Designing a minibinder against a Dyadobacter Hcp protein

The most distinctive residue of this site was a tryptophan, whose broad indole ring sat on a strand close to a phenylalanine. The target was a type VI secretion system Hcp family effector from Dyadobacter, possibly a single domain of it, and the binder was a helical miniprotein of 75 residues. All structures and outcomes here were computed by a predictive model, not measured, and real binding may differ.

Target sequence: MKNYYTYFLLLCMLLLGSMSQAQGIYIYIPQVTSGSGLASPHADEVKLTSAQMSMDRPFDISTGVGGSREYASVNFTEYSLTKELDKSSAKIMKQIASGTVNPSIEIRYYNNTNEIVSRVELQKALVTSYSASSADYCSSCPPLSESFSIAFEEITVTHHENLKVKEKFNWNVVTSSGNNL

Starting binder: SEEFARDVEELARMVAEARGNPEKQRELARRFAEVARKYPKSKDLRFNAVVLAANLPLVLSYEEIRELFRAARGQ

Here is the predicted structure of the unmutated complex.
Amino acid sequence: MKNYYTYFLLLCMLLLGSMSQAQGIYIYIPQVTSGSGLASPHADEVKLTSAQMSMDRPFDISTGVGGSREYASVNFTEYSLTKELDKSSAKIMKQIASGTVNPSIEIRYYNNTNEIVSRVELQKALVTSYSASSADYCSSCPPLSESFSIAFEEITVTHHENLKVKEKFNWNVVTSSGNNL
Amino acid sequence: SEEFARDVEELARMVAEARGNPEKQRELARRFAEVARKYPKSKDLRFNAVVLAANLPLVLSYEEIRELFRAARGQ
């Protein structure tokens, strides 16, 4: 009877630790990230350190049209991603070398209770660059850091509340059209 | 217009201040939604409202995200 109280407290501490490890940003690339995950429940997706997208409208000043609205169509930049070296790294490099076009790549955002908050789907996506850096002279530095970029033809962004889709945005870069719902 | 240019310059300064600062990122998101709704004909502001929401879903509240999406729809 007295030992049961001790086991219960230990179990609660273990559960708290497990839940705190779920928060983060993950990428799913079907032929690259499957089986490369370091943690359940993320076995088929790889944790990112950062993910960033921006977009711009190219400006062609060579036309010499002052005060005019002669802008090109809106362009998304590539997705810029960073992560630590892992089993997926060689597969990412292979995708660049082969020029593989992925039908779909997803970037997934999880809160601290391992619930999806946002999903970014990149369609007809190509890994376009890879770079790695290491701290070759620092015993307390983090592992190898990698950066890679993904170009895409179409993007869908969803935002979730209580696991339900509440907001959605879609844009096709090739057709310069989309749905801002 | 001069007012539009001033409002966009304010947003640019707020972006620079928001790097690595969650509270400044939330302030940026709220102000960005306001400015984007002020200029609903600016497709650049409307699309960047979605970009901001897509980049910060773990920092922003649901209301802040919702207002960015509303701004992107021209609402």

The starting binder met the target through helix 3, helix 4 and the loop between them, mixing hydrophobic packing with a few polar links. Each variant was made from the best design so far, called the parent, and compared with it.

1. R46S shortened Arg46, a binder residue in helix 3 that had no consistent contact with the target. In simulations of the complex, the variant was predicted to bind less favorably than the parent. Ser46 found no steady partner either, and the binder settled in a different position. The contacts did not explain the loss, although serine is a poorer helix former than arginine. The starting design remained the parent.

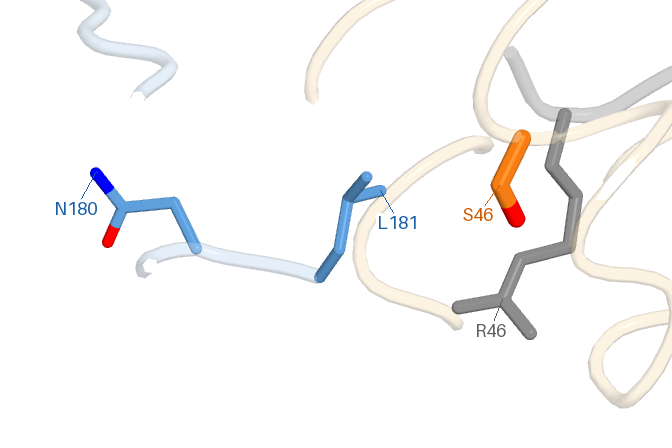
R46S beside target Asn180 and Leu181, with the old side chain in gray, the new one in orange and target residues in blue, as in all the close-ups. The close-ups each come from a single predicted structure, whose polar contacts are dashed; a bond that most other predictions lack is treated as absent in the text.

2. L58M changed Leu58, in the loop after helix 3, which rested against target Tyr109. With this mutation applied, contact with the target was predicted to strengthen. Met58 kept Tyr109 and also reached target Gln23, Asn111 and Val117, probably because a longer, unbranched side chain could follow the surface further. The binder shifted as well: its Lys43 hydrogen-bonded to the backbone of target Ser176, and its Arg46 met target Trp171. In exchange, binder Phe47 left target Met55 and Phe169, and binder Ala54 eased away from target Val157. The L58M variant became the parent.

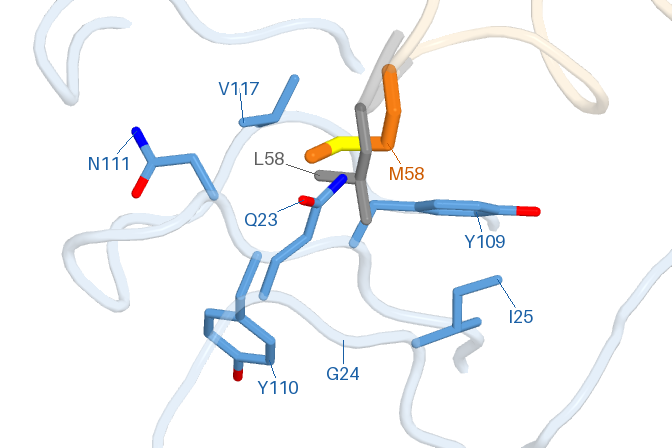
L58M among target Gln23, Tyr109, Asn111 and Val117.

3. F69I replaced Phe69 of helix 4, whose ring lay against target Val157, Glu167, Lys168 and Phe169. Relative to the parent, the mutation seemed in the model to strongly disfavor complex formation. No reliable binding arrangement emerged, so there were no new contacts to read. Isoleucine is hydrophobic but smaller and not flat, and it probably could not cover the same patch. The mutation was dropped.

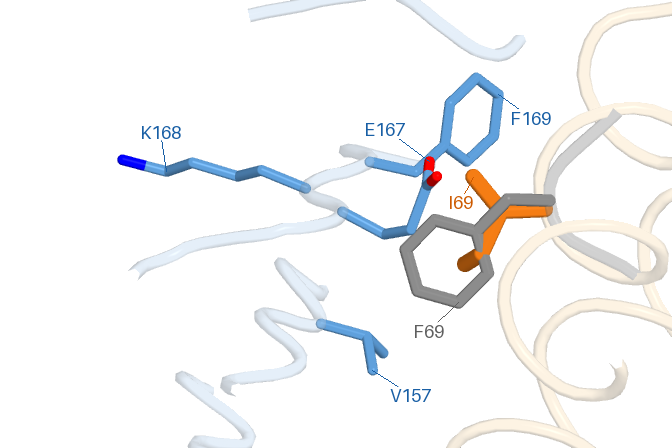
F69I laid onto the parent's pose, with target Val157, Glu167, Lys168 and Phe169.

4. L45V altered Leu45 in helix 3, which had no lasting contact with the target. Owing to this mutation, the modelled complex weakened greatly, and the parent was kept. In the shifted complex, Val45 and binder Asn48 touched Phe8 in the target's hydrophobic N-terminal stretch, while packing against target Ser176, Trp171 and Val173 was lost. Valine branches at the beta carbon and suits helices less well than leucine, so it may have disturbed the helix carrying those contacts.

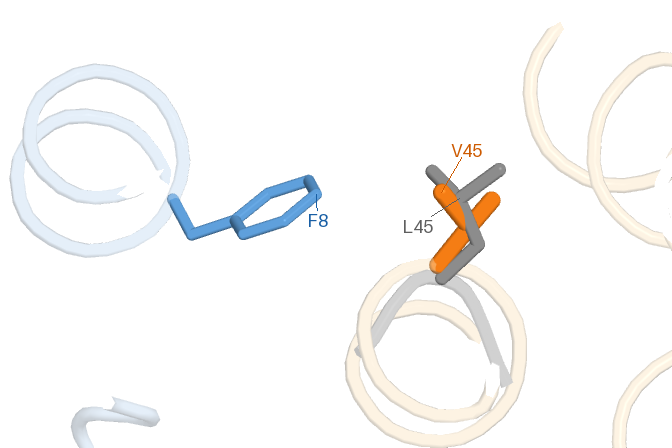
L45V and target Phe8, with the parent laid onto the variant's pose.

5. F69L put leucine in place of the helix 4 ring that covered target Val157 and residues 167 to 169. Assuming the binder acquired this mutation, the complex was expected to be far less stable. The model could not place the variant with confidence. Leucine is comfortable in helices, so the trouble shared with isoleucine more likely lay in losing the ring than in helix propensity. The parent kept Phe69.

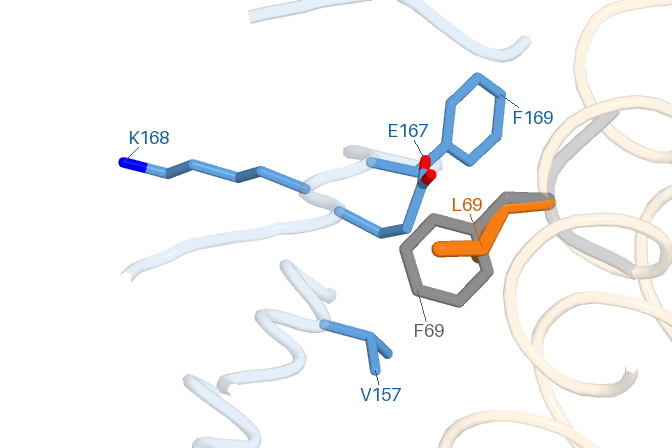
F69L superimposed on the parent's pose, near target Val157, Glu167, Lys168 and Phe169.

6. S42A removed the hydroxyl of Ser42, a loop residue just before helix 3 with no regular target partner. Following this mutation, the target was predicted to be bound much worse than by the parent. The binder moved, with Ala42 touching target Tyr5 and other residues meeting target Tyr4, Phe8 and Leu11, while helix 3 lost contacts with target Met55 and Gln52. A serine at the start of a helix often caps it by hydrogen-bonding to the backbone, and losing such a cap was one possible cause. Ser42 was retained.

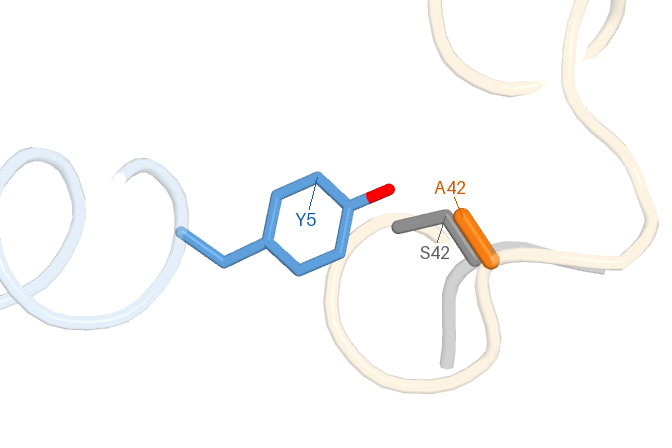
S42A and target Tyr5, with the parent fitted onto the variant's pose.

7. Y62P changed Tyr62 of helix 4, which lay along target Glu161, Lys166 and Glu167 and hydrogen-bonded to Glu167. In simulations, this variant was predicted to bind less favorably than the parent, and it was set aside. Pro62 retained only Glu161, and the repositioned binder lost packing against target Trp171, Val173 and Met55 while touching the N-terminal stretch. Tyrosine probably suited this charged patch by offering a ring for the side-chain stems and a hydroxyl for a carboxylate, both of which proline lacks.

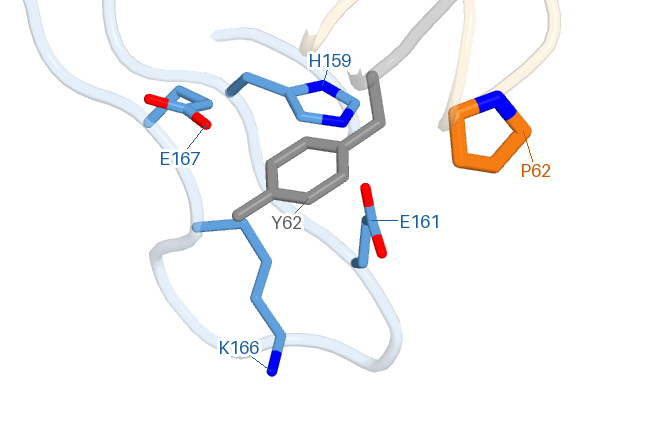
Y62P with target His159, Glu161, Lys166 and Glu167.

8. A72S added a hydroxyl to Ala72, which sat near the end of helix 4 against target Phe169. When it was applied, contact with the target was expected to weaken sharply. Ser72 merely grazed target Asn180 and Leu181, and the displaced binder lost its links to target Ser176 and Trp171. A plain methyl group apparently suited the aromatic ring better than a polar group that needs a hydrogen-bond partner. The parent was unchanged.

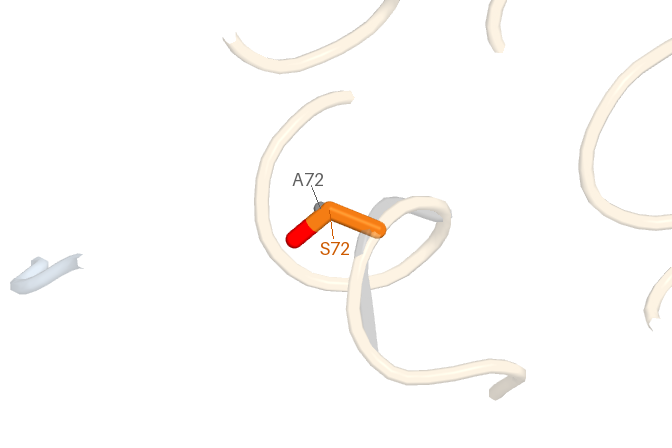
A72S with the parent laid onto the variant's pose, where no target residue was near enough to draw.

9. V50W enlarged Val50 in helix 3, another neighbor of target Phe169. Compared with the parent, the mutation appeared to strongly disfavor formation of the predicted complex. No dependable pose was found. The likely reason was crowding, since an indole needs far more room than valine occupied. Val50 stayed.

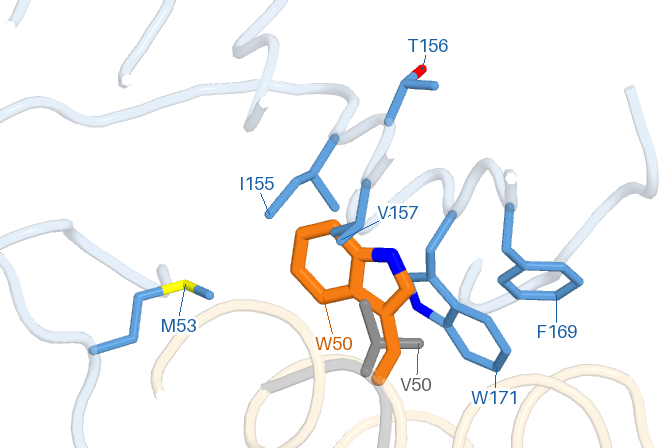
V50W placed on the parent's pose, among target Met53, Ile155, Val157, Phe169 and Trp171.

10. N48F made an aromatic residue of Asn48, which touched target Met55 from helix 3. With this mutation, the computed complex held together about as well as before. The pose changed, Phe48 met target Leu9, and binder Phe69 gained target His159, while binder Asn55 lost target Gln52. These gains and losses may have roughly cancelled, and the mutation was not carried forward.

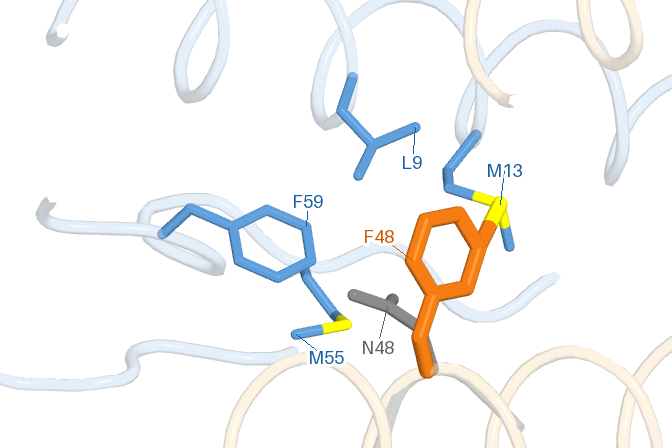
N48F with target Leu9, Met13, Met55 and Phe59, the parent being laid onto the variant's pose.

11. F69Q offered a flexible, polar side chain where Phe69 lay on target Val157, Glu167, Lys168 and Phe169. Assuming this change, the complex was predicted to be much less stable. The variant had no trustworthy placement on the target. An amide could in principle pair with the charged residues there, but it apparently could not replace a broad apolar face. The mutation was discarded.

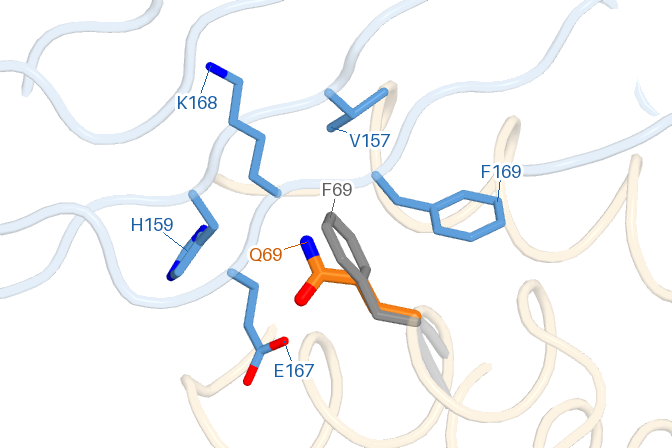
F69Q overlaid on the parent's pose, with target Val157, His159, Glu167, Lys168 and Phe169.

12. F69V put a short, branched side chain at the same helix 4 position, facing the same target residues. Following this mutation, the target was expected to be bound far worse than by the parent. Again the model settled on no credible arrangement. Together, the substitutions at position 69 suggested a need for the size and flatness of the ring, beyond hydrophobicity alone. The L58M design remained the parent.

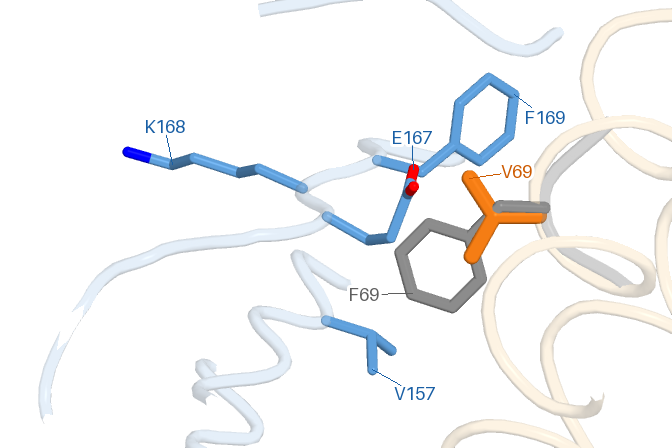
F69V set onto the parent's pose, beside target Val157, Glu167, Lys168 and Phe169.

13. A12E introduced a charge at Ala12 in helix 1, which touched target Phe59. In simulations, the variant was predicted to bind more favorably than the parent. Glu12 lay against target Arg57 and formed a salt bridge with it, and binder Asn48 gained a hydrogen bond to the backbone of target Asp56. A long, polar side chain may have suited the edge of this target loop better than alanine, though the share owed to the salt bridge was unclear. The new parent was A12E+L58M.

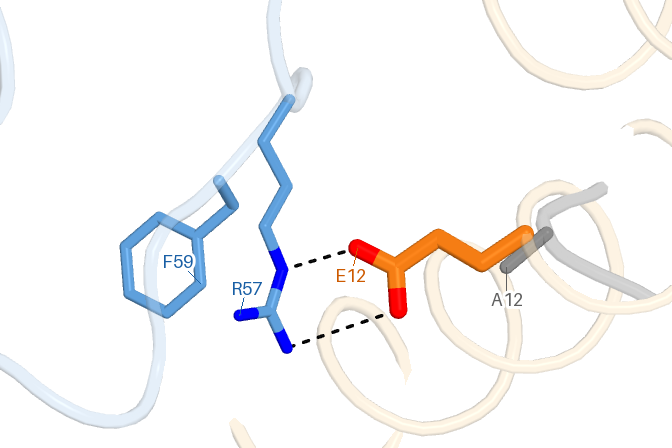
A12E with target Arg57 and Phe59.

14. A54I added bulk at Ala54 in helix 3, which only brushed target Met53, Tyr79, Tyr109, Val120 and Val157. When this was applied, the modelled interaction weakened greatly. Ile54 did pack against target Met53, Val157 and Phe169, but the binder shifted, losing its hydrogen bond to target Ser176 and contacts with target Phe59 and Met55. What resembled a vacant pocket was probably too tight, so that the larger residue pried other parts of the interface apart. Ala54 was kept.

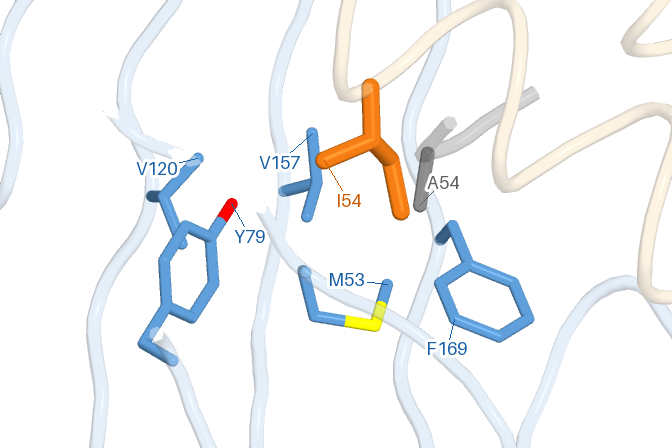
A54I among target Met53, Tyr79, Val120, Val157 and Phe169.

15. E12R reversed the charge of Glu12, the helix 1 partner of target Arg57. Relative to the parent, it seemed to leave predicted complex formation about the same. Arg12 had no steady target contact, and binder Val8 lost target Phe59. The salt bridge therefore looked dispensable, and the contacts did not explain why arginine did as well. Length, polarity or an effect on the binder itself may have mattered more than the sign of the charge. The parent kept Glu12.

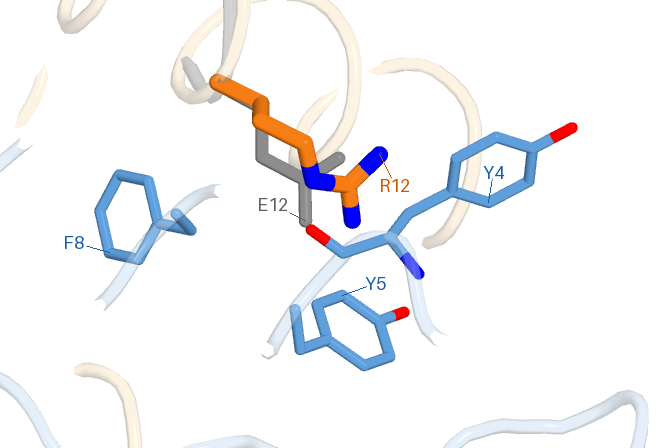
E12R with target Tyr4, Tyr5 and Phe8, the parent being fitted onto the variant's pose.

16. F47M replaced Phe47 in helix 3, whose ring contacted target Thr77, Trp171 and Val173. Owing to this mutation, the computed complex weakened. Met47 kept Thr77 and Trp171 but not Val173, and the hydrogen bond from binder Asn48 to target Asp56 disappeared. A slender, flexible chain probably filled this space less completely than a rigid ring. The mutation was not adopted.

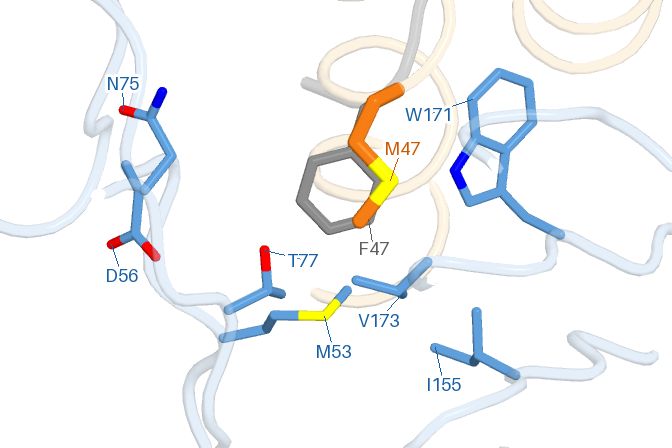
F47M with target Asp56, Thr77, Trp171 and Val173 among its surroundings.

17. A54M placed a long, unbranched side chain where Ala54 lightly touched the hydrophobic patch around target Met53 and Val157. Assuming the binder acquired it, the complex was expected to be far less stable. No convincing pose resulted. Since flexible methionine did no more to help than branched isoleucine, volume was the likelier obstacle at this position. The parent stood.

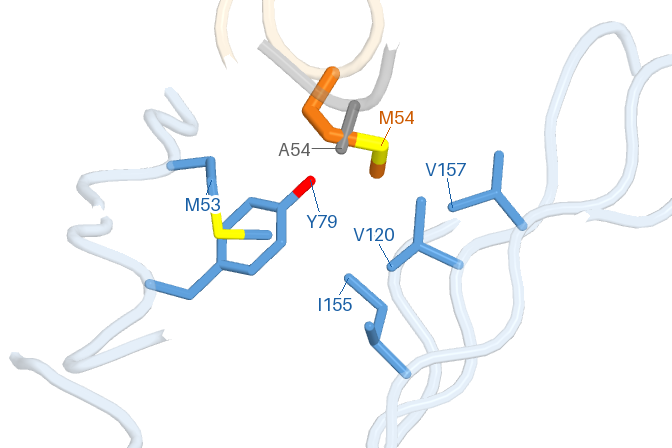
A54M near target Met53, Tyr79, Val120, Ile155 and Val157.

18. R46M removed the charge of Arg46 in helix 3, which in this parent lay against target Trp171. Following the mutation, the target was predicted to be bound much worse. The model gave no secure placement for the variant. Arginine can stack its positive guanidinium group on an indole, which methionine cannot imitate. However, serine had also been unfavorable before this contact existed, so Arg46 may additionally have supported the binder's own structure. The mutation was dropped.

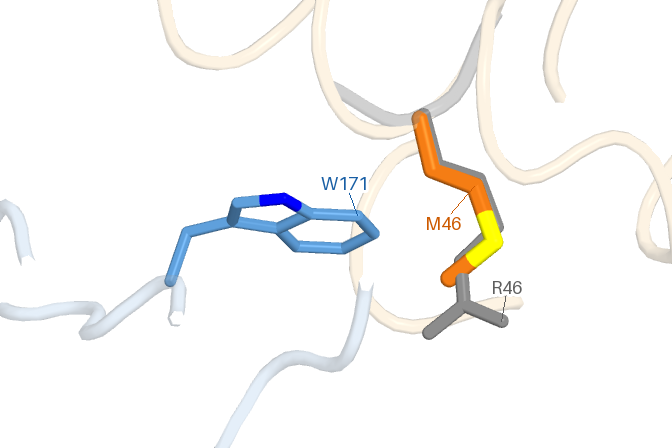
R46M laid onto the parent's pose, next to target Trp171.

The best design overall was A12E+L58M. It was predicted to bind far better than the starting design, and its interface was modelled with confidence.

Final binder: SEEFARDVEELERMVAEARGNPEKQRELARRFAEVARKYPKSKDLRFNAVVLAANLPMVLSYEEIRELFRAARGQ

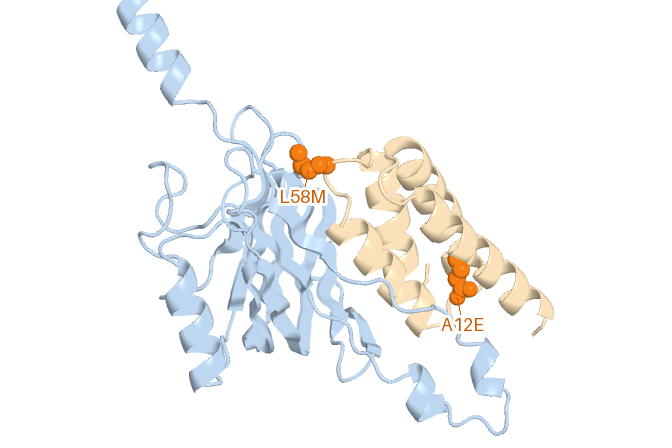
The whole final complex, with the target in pale blue, the binder in pale orange and the side chains that differ from the start as orange spheres.

The predictions favored a binder that fitted closely around target Phe169 and Trp171. On the binder, that meant phenylalanine at 69 and 47, arginine at 46, and compact apolar residues at Val50, Ala54 and Ala72. Around this core, they favored methionine at 58 to reach target Tyr109, Asn111 and Val117, and tyrosine at 62 for the charged patch around target Glu167. Position 12 did well with either glutamate or arginine, and position 48 tolerated phenylalanine without benefit.

The predictions argued against giving up the ring at 69 or 47, adding bulk at 50 or 54, and placing a hydroxyl at 72 or proline at 62. They also favored leaving Ser42 and Leu45 alone, although neither had a steady target contact when it was mutated. New contacts with the target's hydrophobic N-terminal stretch were a poor guide, since they often accompanied a shifted pose and weaker predicted binding.